# Substitutions in an antibody Fv against signal transduction protein TRAP

Target, signal transduction protein TRAP (Terrabacteria group): MIIINAKLKVKEENRDEYLELMRKLVESSSQEPGNTFYHHYEDVKERNTFVVVENYKDEEAVQAHNHSDHFRAFSENVGKYISEEPVIDVAETK

Starting Fv, numbered sequentially along each chain: VH: QVQLVQSGAEVKKPGASVKVSCKAFGYTSRNDDTHWVRQAPGQGLEWVGWISVNLRGTNYAQKFQGRVTMTRDTSISTAYMELSRLRSDDTAVYYCARFSIMLYILHIWGQGTMVTVSS VL: DIQMTQSPSSVSASVGDRVTIACRASESIGKSLNWYQQRPGKAPQLLIYAGNELNSGVPSRFSGSGSGTDFTLTINSLQPEDFATYYCQQYLSEPPTFGGGTKLEIK

Computed backbone of the complex, before any changes:
């Protein structure tokens, strides 16, 4: 199993548009055959600091997500909403 | 404050191999792929391939298939590109760059490694 | 492979001029296009991503436009530090491919 944590910081003026974009991404990504978890959370202490927690069966499932139309649509639009480069951590379960 | 530091310039003869290193400093992300891009003197940018740090994937441009091998050592945050059976048209500056899958950008670049292939 | 064609291959302009650089894809790439600046002897640096999004720290005199197959990089009020070569790059499909570059020379 592969676990991905993607951390994003969003400009306050862009919060509502970002959340709408992210809702679409979560809906489509959670329907992927190889995805086993796809949820978006906000930091309780730091407004507009978010994490996406993603679980995938294997590397092929991650590549399918990365090349999906819904992920590319997200990637084309998210940059204008964020205040800094996203931080992505990947782990493989033993 | 992410930085990529590459190994020094190399002079090789035709038929030899070269191995360029790219060491990452100053960040905790381990997901982003390392891309290799080369630039022959006076020419444009040419993509060589990528290696994934944790997903064990590689992808090479077709013209380099069979001559390039990309590897990594995660214990020292270093990626490597080895090019074999060198020929004079492999003379170029070889760059490593950090690819952000979230934004689809080559955001952070190494300083480049000049590889000269001459008889 | 998706072919990227840049024009012009070089341009000479004066400080204060407006310069436009074109990039054309061999097939539709949506907005999956980046622009890079490369100063002499330096590694490329990201200017614009997703067709029109300005990278952090890039001066507002730079802008990108277009979608599909035709893209434009515009520099308003050219400055001496803008002497460089500019590359477009598609990322819709692998391999990611670069345009041939546009060398901008300041008179």
């Amino acid at each position: 199993m592969i676990i991905i944590n993607a951390k994003l910081k969003v400009k306050e003026e862009n919060r509502d548009e970002y959340l709408e974009l992210m809702r679409k991404l979560v809906e489509s990504s959670s329907q992927e055959p190889g995805n086993t978890f796809y949820h978006h959370y906000e930091d309780v202490k730091e407004r507009n600091t978010f994490v996406v927690v993603e679980n995938y069966k294997d590397e092929e499932a991650v590549q399918a997500h990365n090349h999906s139309d819904h992920f590319r649509a997200f990637s084309e639009n998210v940059g204008k909403y964020i205040s800094e480069e996203p931080v992505i951590d990947v782990a493989e379960t033993k | 404050q992410v930085q990529l530091v590459q190994s020094g310039a190399e002079v090789k003869k035709p038929g030899a191999s070269v191995k360029v290193s790219c060491k990452a400093f100053g960040y905790t992300s381990r997901n982003d792929d390392t891309h290799w891009v080369r630039q022959a003197p006076g020419q444009g940018l040419e993509w060589v391939g990528w290696i994934s740090v944790n997903l064990r994937g590689t992808n090479y441009a077709q013209k380099f298939q069979g001559r390039v091998t990309m590897t990594r050592d995660t214990s020292i945050s270093t990626a490597y590109m080895e090019l074999s059976r060198l020929r004079s048209d492999d003379t170029a500056v070889y760059y490593c760059a950090r690819f952000s899958i979230m934004l689809y950008i080559l955001h952070i670049w190494g300083q480049g490694t000049m590889v000269t292939v001459s008889s | 492979d998706i072919q990227m064609t840049q024009s012009p291959s070089s341009v000479s302009a004066s400080v204060g001029d407006r310069v436009t650089i074109a990039c054309r894809a061999s097939e539709s790439i949506g907005k999956s296009l980046n622009w890079y600046q490369q100063r002499p002897g330096k590694a490329p640096q990201l200017l614009i991503y997703a067709g029109n999004e300005l990278n952090s720290g890039v001066p507002s005199r730079f802008s990108g436009s277009g979608s599909g197959t035709d893209f434009t990089l515009t520099i308003n009020s050219l400055q001496p530090e803008d002497f460089a070569t500019y590359y477009c790059q598609q990322y819709l499909s692998e391999p990611p491919t670069f345009g041939g570059g546009t060398k901008l020379e300041i008179k």

All structures and binding effects described here were predicted by a model, and none was measured in a laboratory.

## Heavy-chain Thr28Asn with light-chain Ser32Lys and Glu53Asp

This mutant was a predicted loss against the starting design, which remained the template. Light-chain Ser32 had hydrogen-bonded to target Glu76, light-chain Glu53 had rested against target Lys80, and heavy-chain Thr28 had no lasting contact. A lysine near Glu76 offered an opposite charge, but the model could not place the mutant reliably, so the cause of the loss stayed unclear.

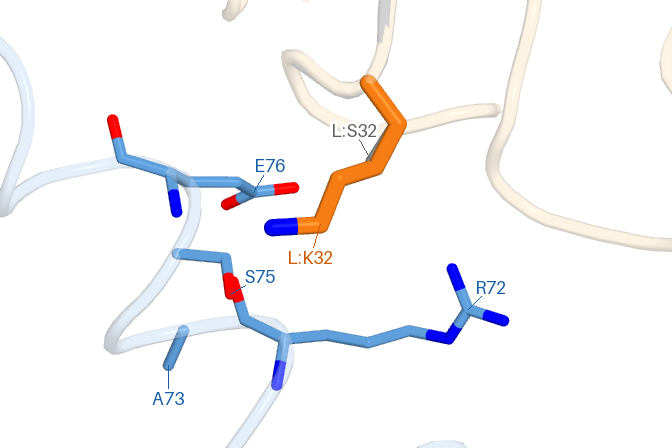
Light-chain Ser32Lys overlaid on the template's pose near target Arg72, Ser75 and Glu76, with the old side chain gray, the new one orange and target residues blue. Only one of the repeated predictions is pictured each time, with dashes for its possible hydrogen bonds; the text counts only contacts that most of the models share.

## Heavy-chain Arg56Tyr with light-chain Glu94Leu

The pair was predicted to be damaging and was dropped. Heavy-chain Arg56 had grazed target Glu59 and Glu92, while light-chain Glu94 had no regular partner. No dependable complex emerged. Removing a positive charge beside two acidic residues may have cost more than such light contact suggested.

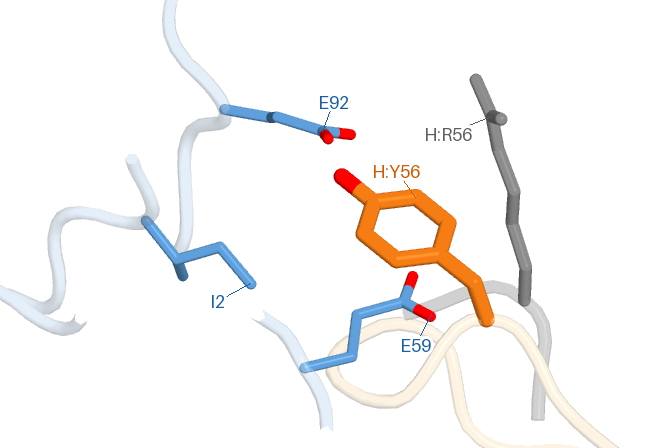
Heavy-chain Arg56Tyr overlaid on the template's pose, with target Ile2, Glu59 and Glu92.

## Heavy-chain Thr28Ile and Leu103Ile

By the model, this mutant was less likely to bind than the template, and it was set aside. Heavy-chain Leu103 had packed against target Ile82 and Pro86, whereas heavy-chain Thr28 had made no stable contact. Isoleucine branches closer to the backbone than leucine and may have fitted that hydrophobic patch poorly, although the mutant's placement was too uncertain to tell.

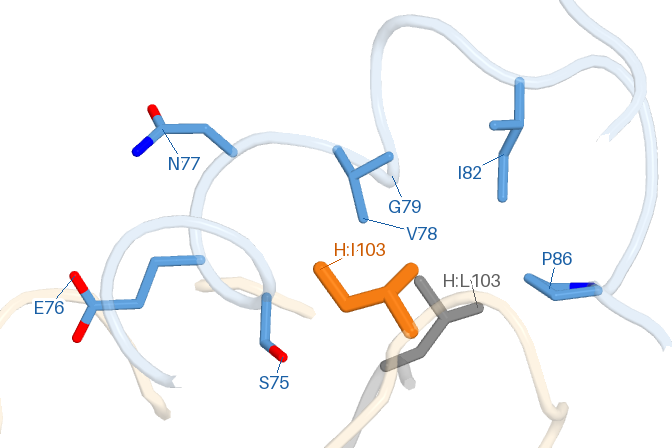
Heavy-chain Leu103Ile overlaid on the template's pose, with target Val78, Gly79, Ile82 and Pro86.

## Heavy-chain Ile101Val and Leu103Phe

These substitutions were predicted to be tolerated, leaving the template unchanged. Heavy-chain Val101 still touched target Asn66, and heavy-chain Phe103 reached target Val78 and Gly79 as well as Ile82 and Pro86. However, light-chain Tyr49 lost its hydrogen bond and packing with target Gly79, and heavy-chain His107 stopped packing against target Glu85. The gains and losses appeared to cancel.

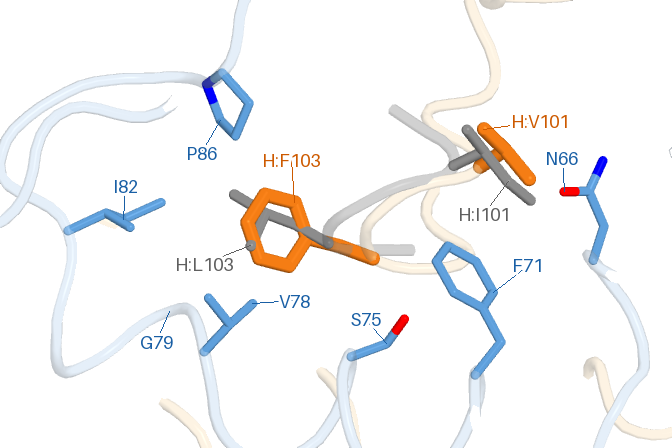
Heavy-chain Leu103Phe and Ile101Val with target Asn66, Val78, Gly79, Ile82 and Pro86.

## Heavy-chain Met102Leu, Leu103Tyr and Tyr104Met

Changing these three CDR-H3 residues gave a predicted loss, and none was kept. Heavy-chain Met102 had lain against target Phe71, Phe74, Pro86 and Ile88, next to the patch covered by heavy-chain Leu103. Heavy-chain Tyr104 had hydrogen-bonded to the backbone of target Asn66. The mutant had no reliable pose, perhaps because so much of this largely hydrophobic surface was reshaped at once.

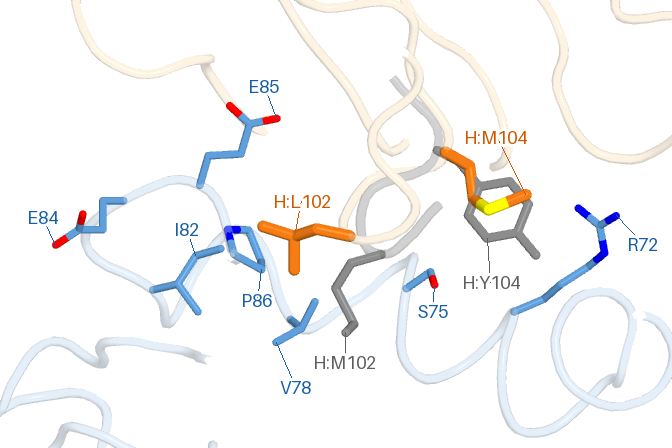
Heavy-chain Met102Leu and Tyr104Met overlaid on the template's pose, with target Arg72, Ser75, Ile82 and Pro86.

## Heavy-chain Ser100Thr with light-chain Tyr49Val

The model rated this mutant less likely to bind, so the template stood. Heavy-chain Ser100 had only brushed target Glu85. Light-chain Tyr49, a framework residue, had covered target Gly79 and hydrogen-bonded to its backbone. The new contacts were uncertain, but valine has neither the reach nor the hydroxyl of tyrosine, which may have contributed.

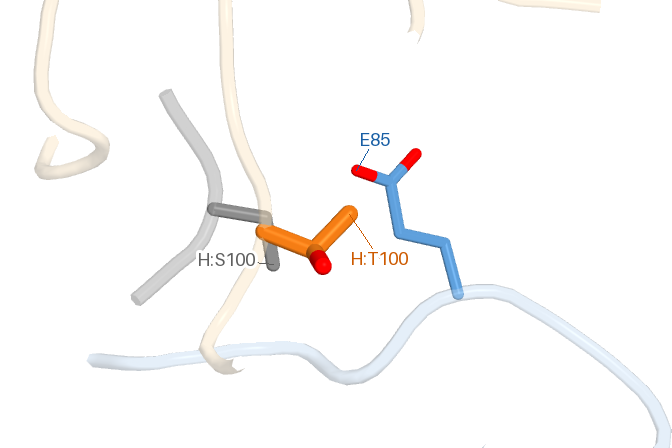
Heavy-chain Ser100Thr beside target Glu85.

## Heavy-chain Ser29Tyr and Met102Ala

A predicted loss ruled this pair out. Heavy-chain Ser29 had hydrogen-bonded to the backbone of target Ile88, a short-range contact that a bulky tyrosine might not reproduce. Alanine at heavy-chain 102 removed most of the side chain that had met target Phe71, Phe74, Pro86 and Ile88. Either change could explain why the model found no convincing complex.

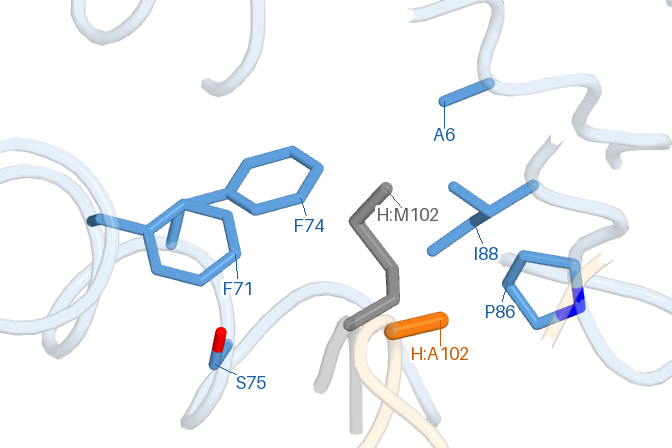
Heavy-chain Met102Ala overlaid on the template's pose, with target Phe71, Phe74, Pro86 and Ile88.

## Heavy-chain Asn54Tyr and Ile101Met with light-chain Tyr49His

Together these were predicted to be damaging and were discarded. Heavy-chain Asn54 had touched target Val90, heavy-chain Ile101 had touched target Asn66, and light-chain Tyr49 had engaged target Gly79. With separate sites altered and no trustworthy pose, the contacts did not identify a cause.

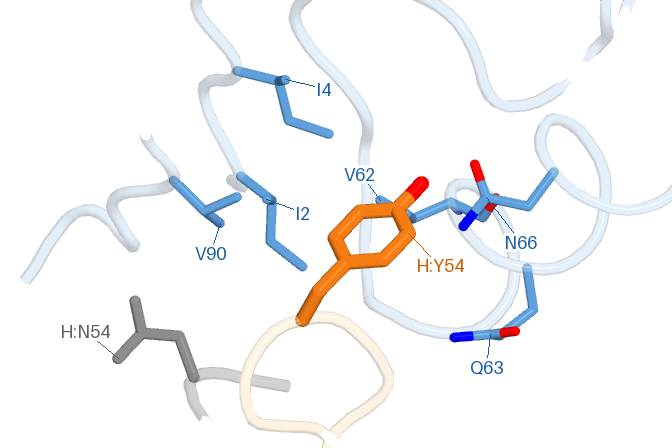
Heavy-chain Asn54Tyr overlaid on the template's pose, with target Ile2, Ile4, Val62 and Val90.

## Heavy-chain Ser100His with light-chain Leu92Phe

This mutant brought a large predicted gain and became the template. Where serine had scarcely reached target Glu85, heavy-chain His100 packed against target Glu85, Pro86 and Ile88 and hydrogen-bonded to the Pro86 backbone. Its polar ring appeared to fill unused space. Light-chain Phe92 kept the backbone hydrogen bond to target Arg72 and added packing against it, as aromatic rings often do with arginine. Heavy-chain Met102 also gained contact with target Leu8 and lost it with Phe71. Neither substitution was tried alone, so the gain belonged to the pair.

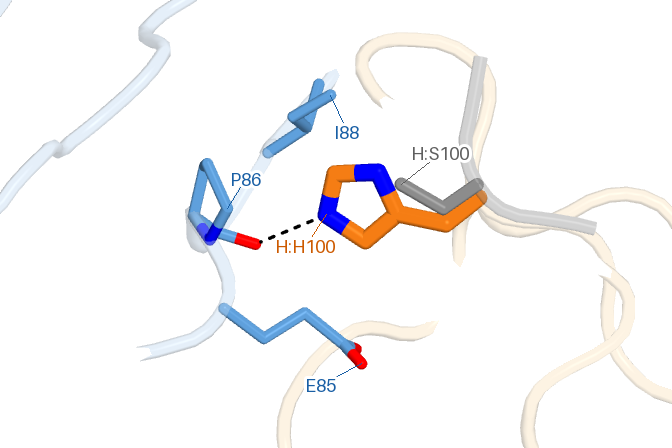
Heavy-chain Ser100His with target Glu85, Pro86 and Ile88.

## Heavy-chain Met102Gln with light-chain Phe92Asp

The result was a large predicted loss, and the template was retained. Heavy-chain Met102 had sat against target Leu8, Phe74 and Pro86, a nonpolar setting that probably suited glutamine's amide poorly. Light-chain Asp92 offered a charge complementary to target Arg72 but gave up the ring that had packed there. The mutant could not be placed with confidence.

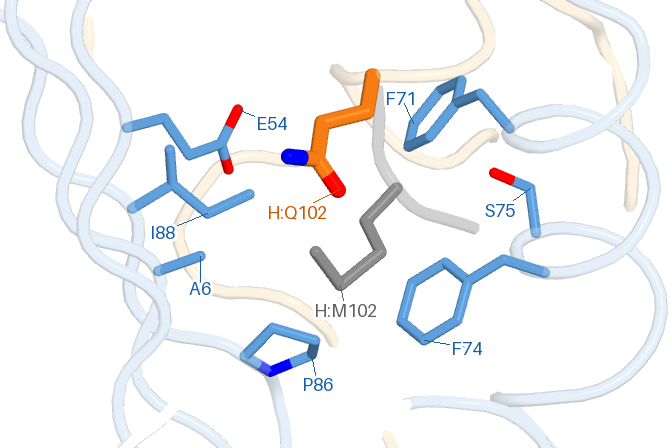
Heavy-chain Met102Gln with target Phe71, Phe74, Pro86 and Ile88.

## Heavy-chain Asn31Tyr with light-chain Glu53Ile

The pair was predicted to be advantageous, and both were carried forward. Heavy-chain Asn31 had touched only target Val90, whereas Tyr31 spanned target Ile4, Ile88 and Val90 and hydrogen-bonded to Asn66. Tyrosine seemed well matched to a hydrophobic strand surface with a polar neighbor. Light-chain Ile53 kept the packing against target Gly79 and Lys80, suggesting that an acidic residue was not required there.

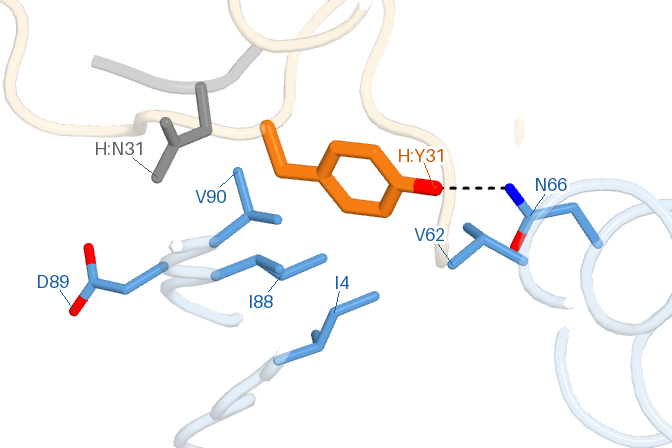
Heavy-chain Asn31Tyr with target Ile4, Asn66, Ile88 and Val90.

## Heavy-chain Leu55Lys and Met102Leu with light-chain Tyr91Asp

By the model, this mutant was far less likely to bind, and it was not kept. Heavy-chain Leu55 had rested on target Glu59, and the backbone of light-chain Tyr91 had hydrogen-bonded to target Arg72. Both new charges looked complementary, yet no credible pose resulted. Branched leucine may also have fitted less well than flexible methionine among target Leu8, Phe74, Pro86 and Ile88.

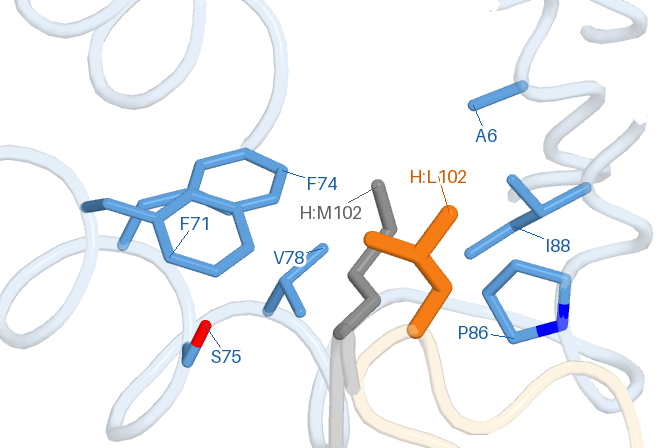
Heavy-chain Met102Leu overlaid on the template's pose, with target Phe71, Phe74, Pro86 and Ile88.

## Heavy-chain Asn54Phe, Gly57Thr and Tyr104Arg

A predicted gain made this mutant the template. Heavy-chain Phe54 extended the contact with target Val90 along the strand to Ala91 and Glu92. Heavy-chain Thr57 hydrogen-bonded to target Glu59, where glycine had no steady partner, although heavy-chain Arg56 lost its backbone bond to that glutamate. Heavy-chain Arg104 preserved the hydrogen bond to the target Asn66 backbone and the packing against Ser75, while exchanging target Phe71 for Arg72. The wider CDR-H2 contact may have helped, but the individual contributions were not separated.

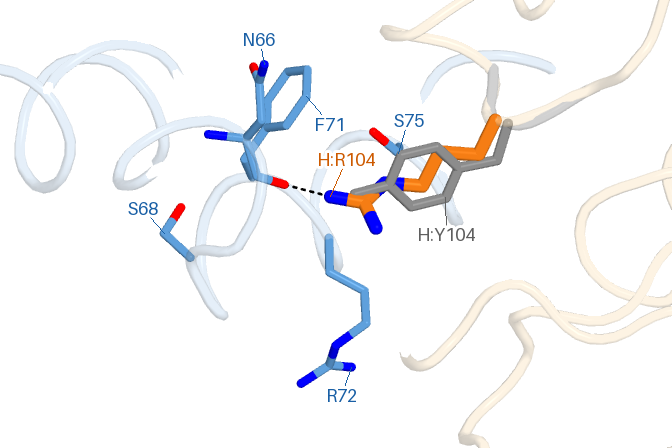
Heavy-chain Tyr104Arg with target Asn66, Phe71, Arg72 and Ser75.

## Heavy-chain Arg30Thr, Met102Ile and Arg104Phe

This combination was predicted to be damaging, so the template stayed. Heavy-chain Thr30 formed hydrogen bonds with target Ile88, Asp89 and Val90, which arginine had only skimmed. However, heavy-chain Ile102 lost target Leu8 and Phe74 while picking up Ile88, and heavy-chain Phe104 gained target Phe71 but could not hydrogen-bond to the Asn66 backbone. The CDR-H3 losses plausibly outweighed the new bonds along the strand.

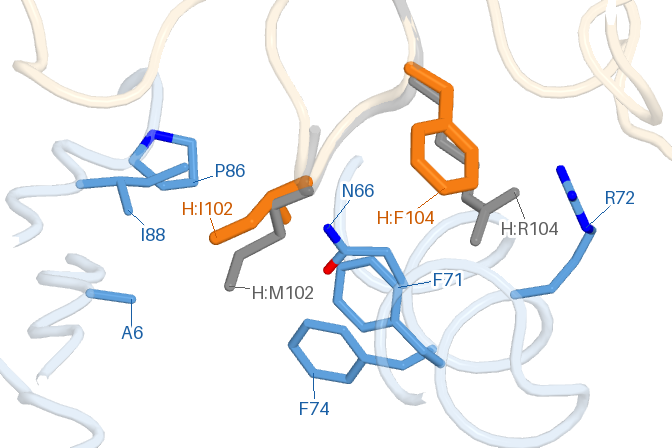
Heavy-chain Met102Ile and Arg104Phe with target Asn66, Phe71, Arg72, Phe74, Pro86 and Ile88.

## Heavy-chain His100Trp with light-chain Ala50Arg

These two gave a large predicted loss and were dropped. Heavy-chain His100 had fitted against target Glu85, Pro86 and Ile88, and light-chain Ala50 against target Glu76. Both replacements were bulkier and may have crowded the interface, despite arginine's favorable charge. The model gave no firm pose in which to check this.

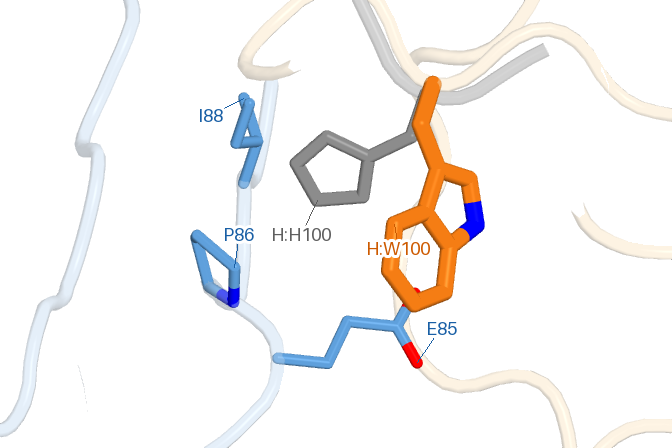
Heavy-chain His100Trp with target Glu85, Pro86 and Ile88.

## Heavy-chain Thr57Arg with light-chain Lys31Arg

The predicted effect was neutral, and neither substitution was adopted. Heavy-chain Arg57 replaced the hydrogen bond to target Glu59 with a salt bridge and touched target Gln63. Light-chain Arg31 kept lysine's contacts with target Glu76 and added hydrogen bonds to its backbone and to target Asn77. Heavy-chain Ser29 lost its packing against target Ile88. The added polar contacts may have done little more than repay the cost of displacing water.

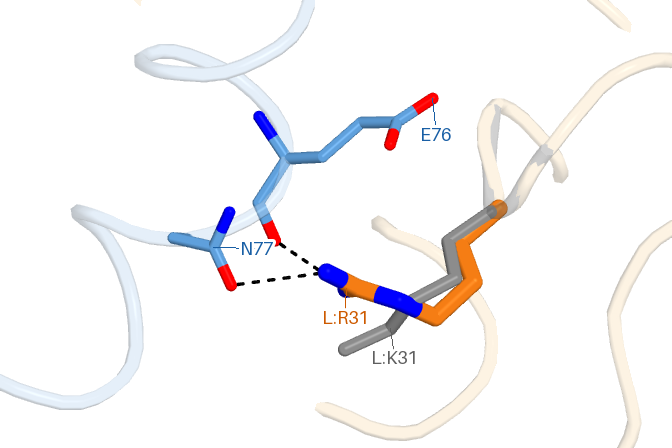
Light-chain Lys31Arg with target Glu76 and Asn77.

## The combined substitutions

The best design was the template established by heavy-chain Asn54Phe, Gly57Thr and Tyr104Arg. It also carried heavy-chain Asn31Tyr and Ser100His and light-chain Glu53Ile and Leu92Phe. It showed a large predicted gain over the start, with a confidently modelled interface.

Final Fv: VH: QVQLVQSGAEVKKPGASVKVSCKAFGYTSRYDDTHWVRQAPGQGLEWVGWISVFLRTTNYAQKFQGRVTMTRDTSISTAYMELSRLRSDDTAVYYCARFHIMLRILHIWGQGTMVTVSS VL: DIQMTQSPSSVSASVGDRVTIACRASESIGKSLNWYQQRPGKAPQLLIYAGNILNSGVPSRFSGSGSGTDFTLTINSLQPEDFATYYCQQYFSEPPTFGGGTKLEIK

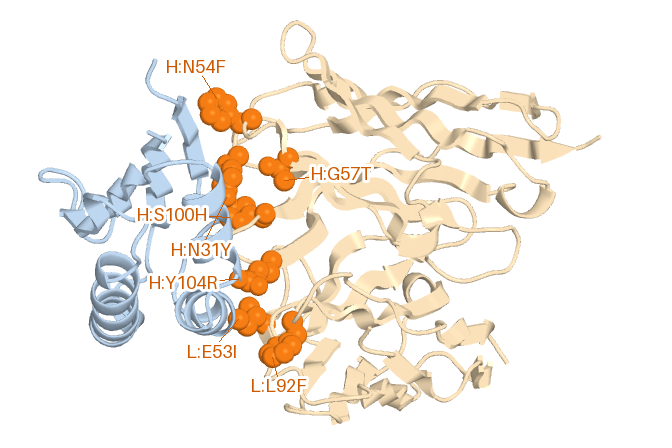
The final complex, with the target pale blue, the binder pale orange and side chains that differ from the start as orange spheres.

## What the predictions favored against TRAP

Heavy-chain CDR-H3 carried the center of the interface. The predictions favored histidine at heavy-chain 100 against target Glu85, Pro86 and Ile88, and methionine at heavy-chain 102 reaching target Leu8 and Phe74. Leucine or phenylalanine suited heavy-chain 103 beside target Ile82, and heavy-chain 104 did best with a side chain able to donate a hydrogen bond to the target Asn66 backbone.

Around this center, the favored designs placed aromatic rings at heavy-chain 31 and 54, along target Ile88 to Glu92, and at light-chain 92 against target Arg72. They had small hydroxyl side chains at heavy-chain 29 and light-chain 32, and kept heavy-chain Arg56, which ended in a salt bridge with target Glu92.

Every mutant that replaced heavy-chain Met102 or light-chain Tyr49 was a predicted loss, as was the one combining bulky residues at heavy-chain 100 and light-chain 50. Mutants that placed new charges opposite target Glu59, Arg72 or Glu76 brought no predicted gain. Because substitutions always came in groups, these preferences were inferences, but overall the predictions favored preserving the hydrophobic center and extending ring packing around it.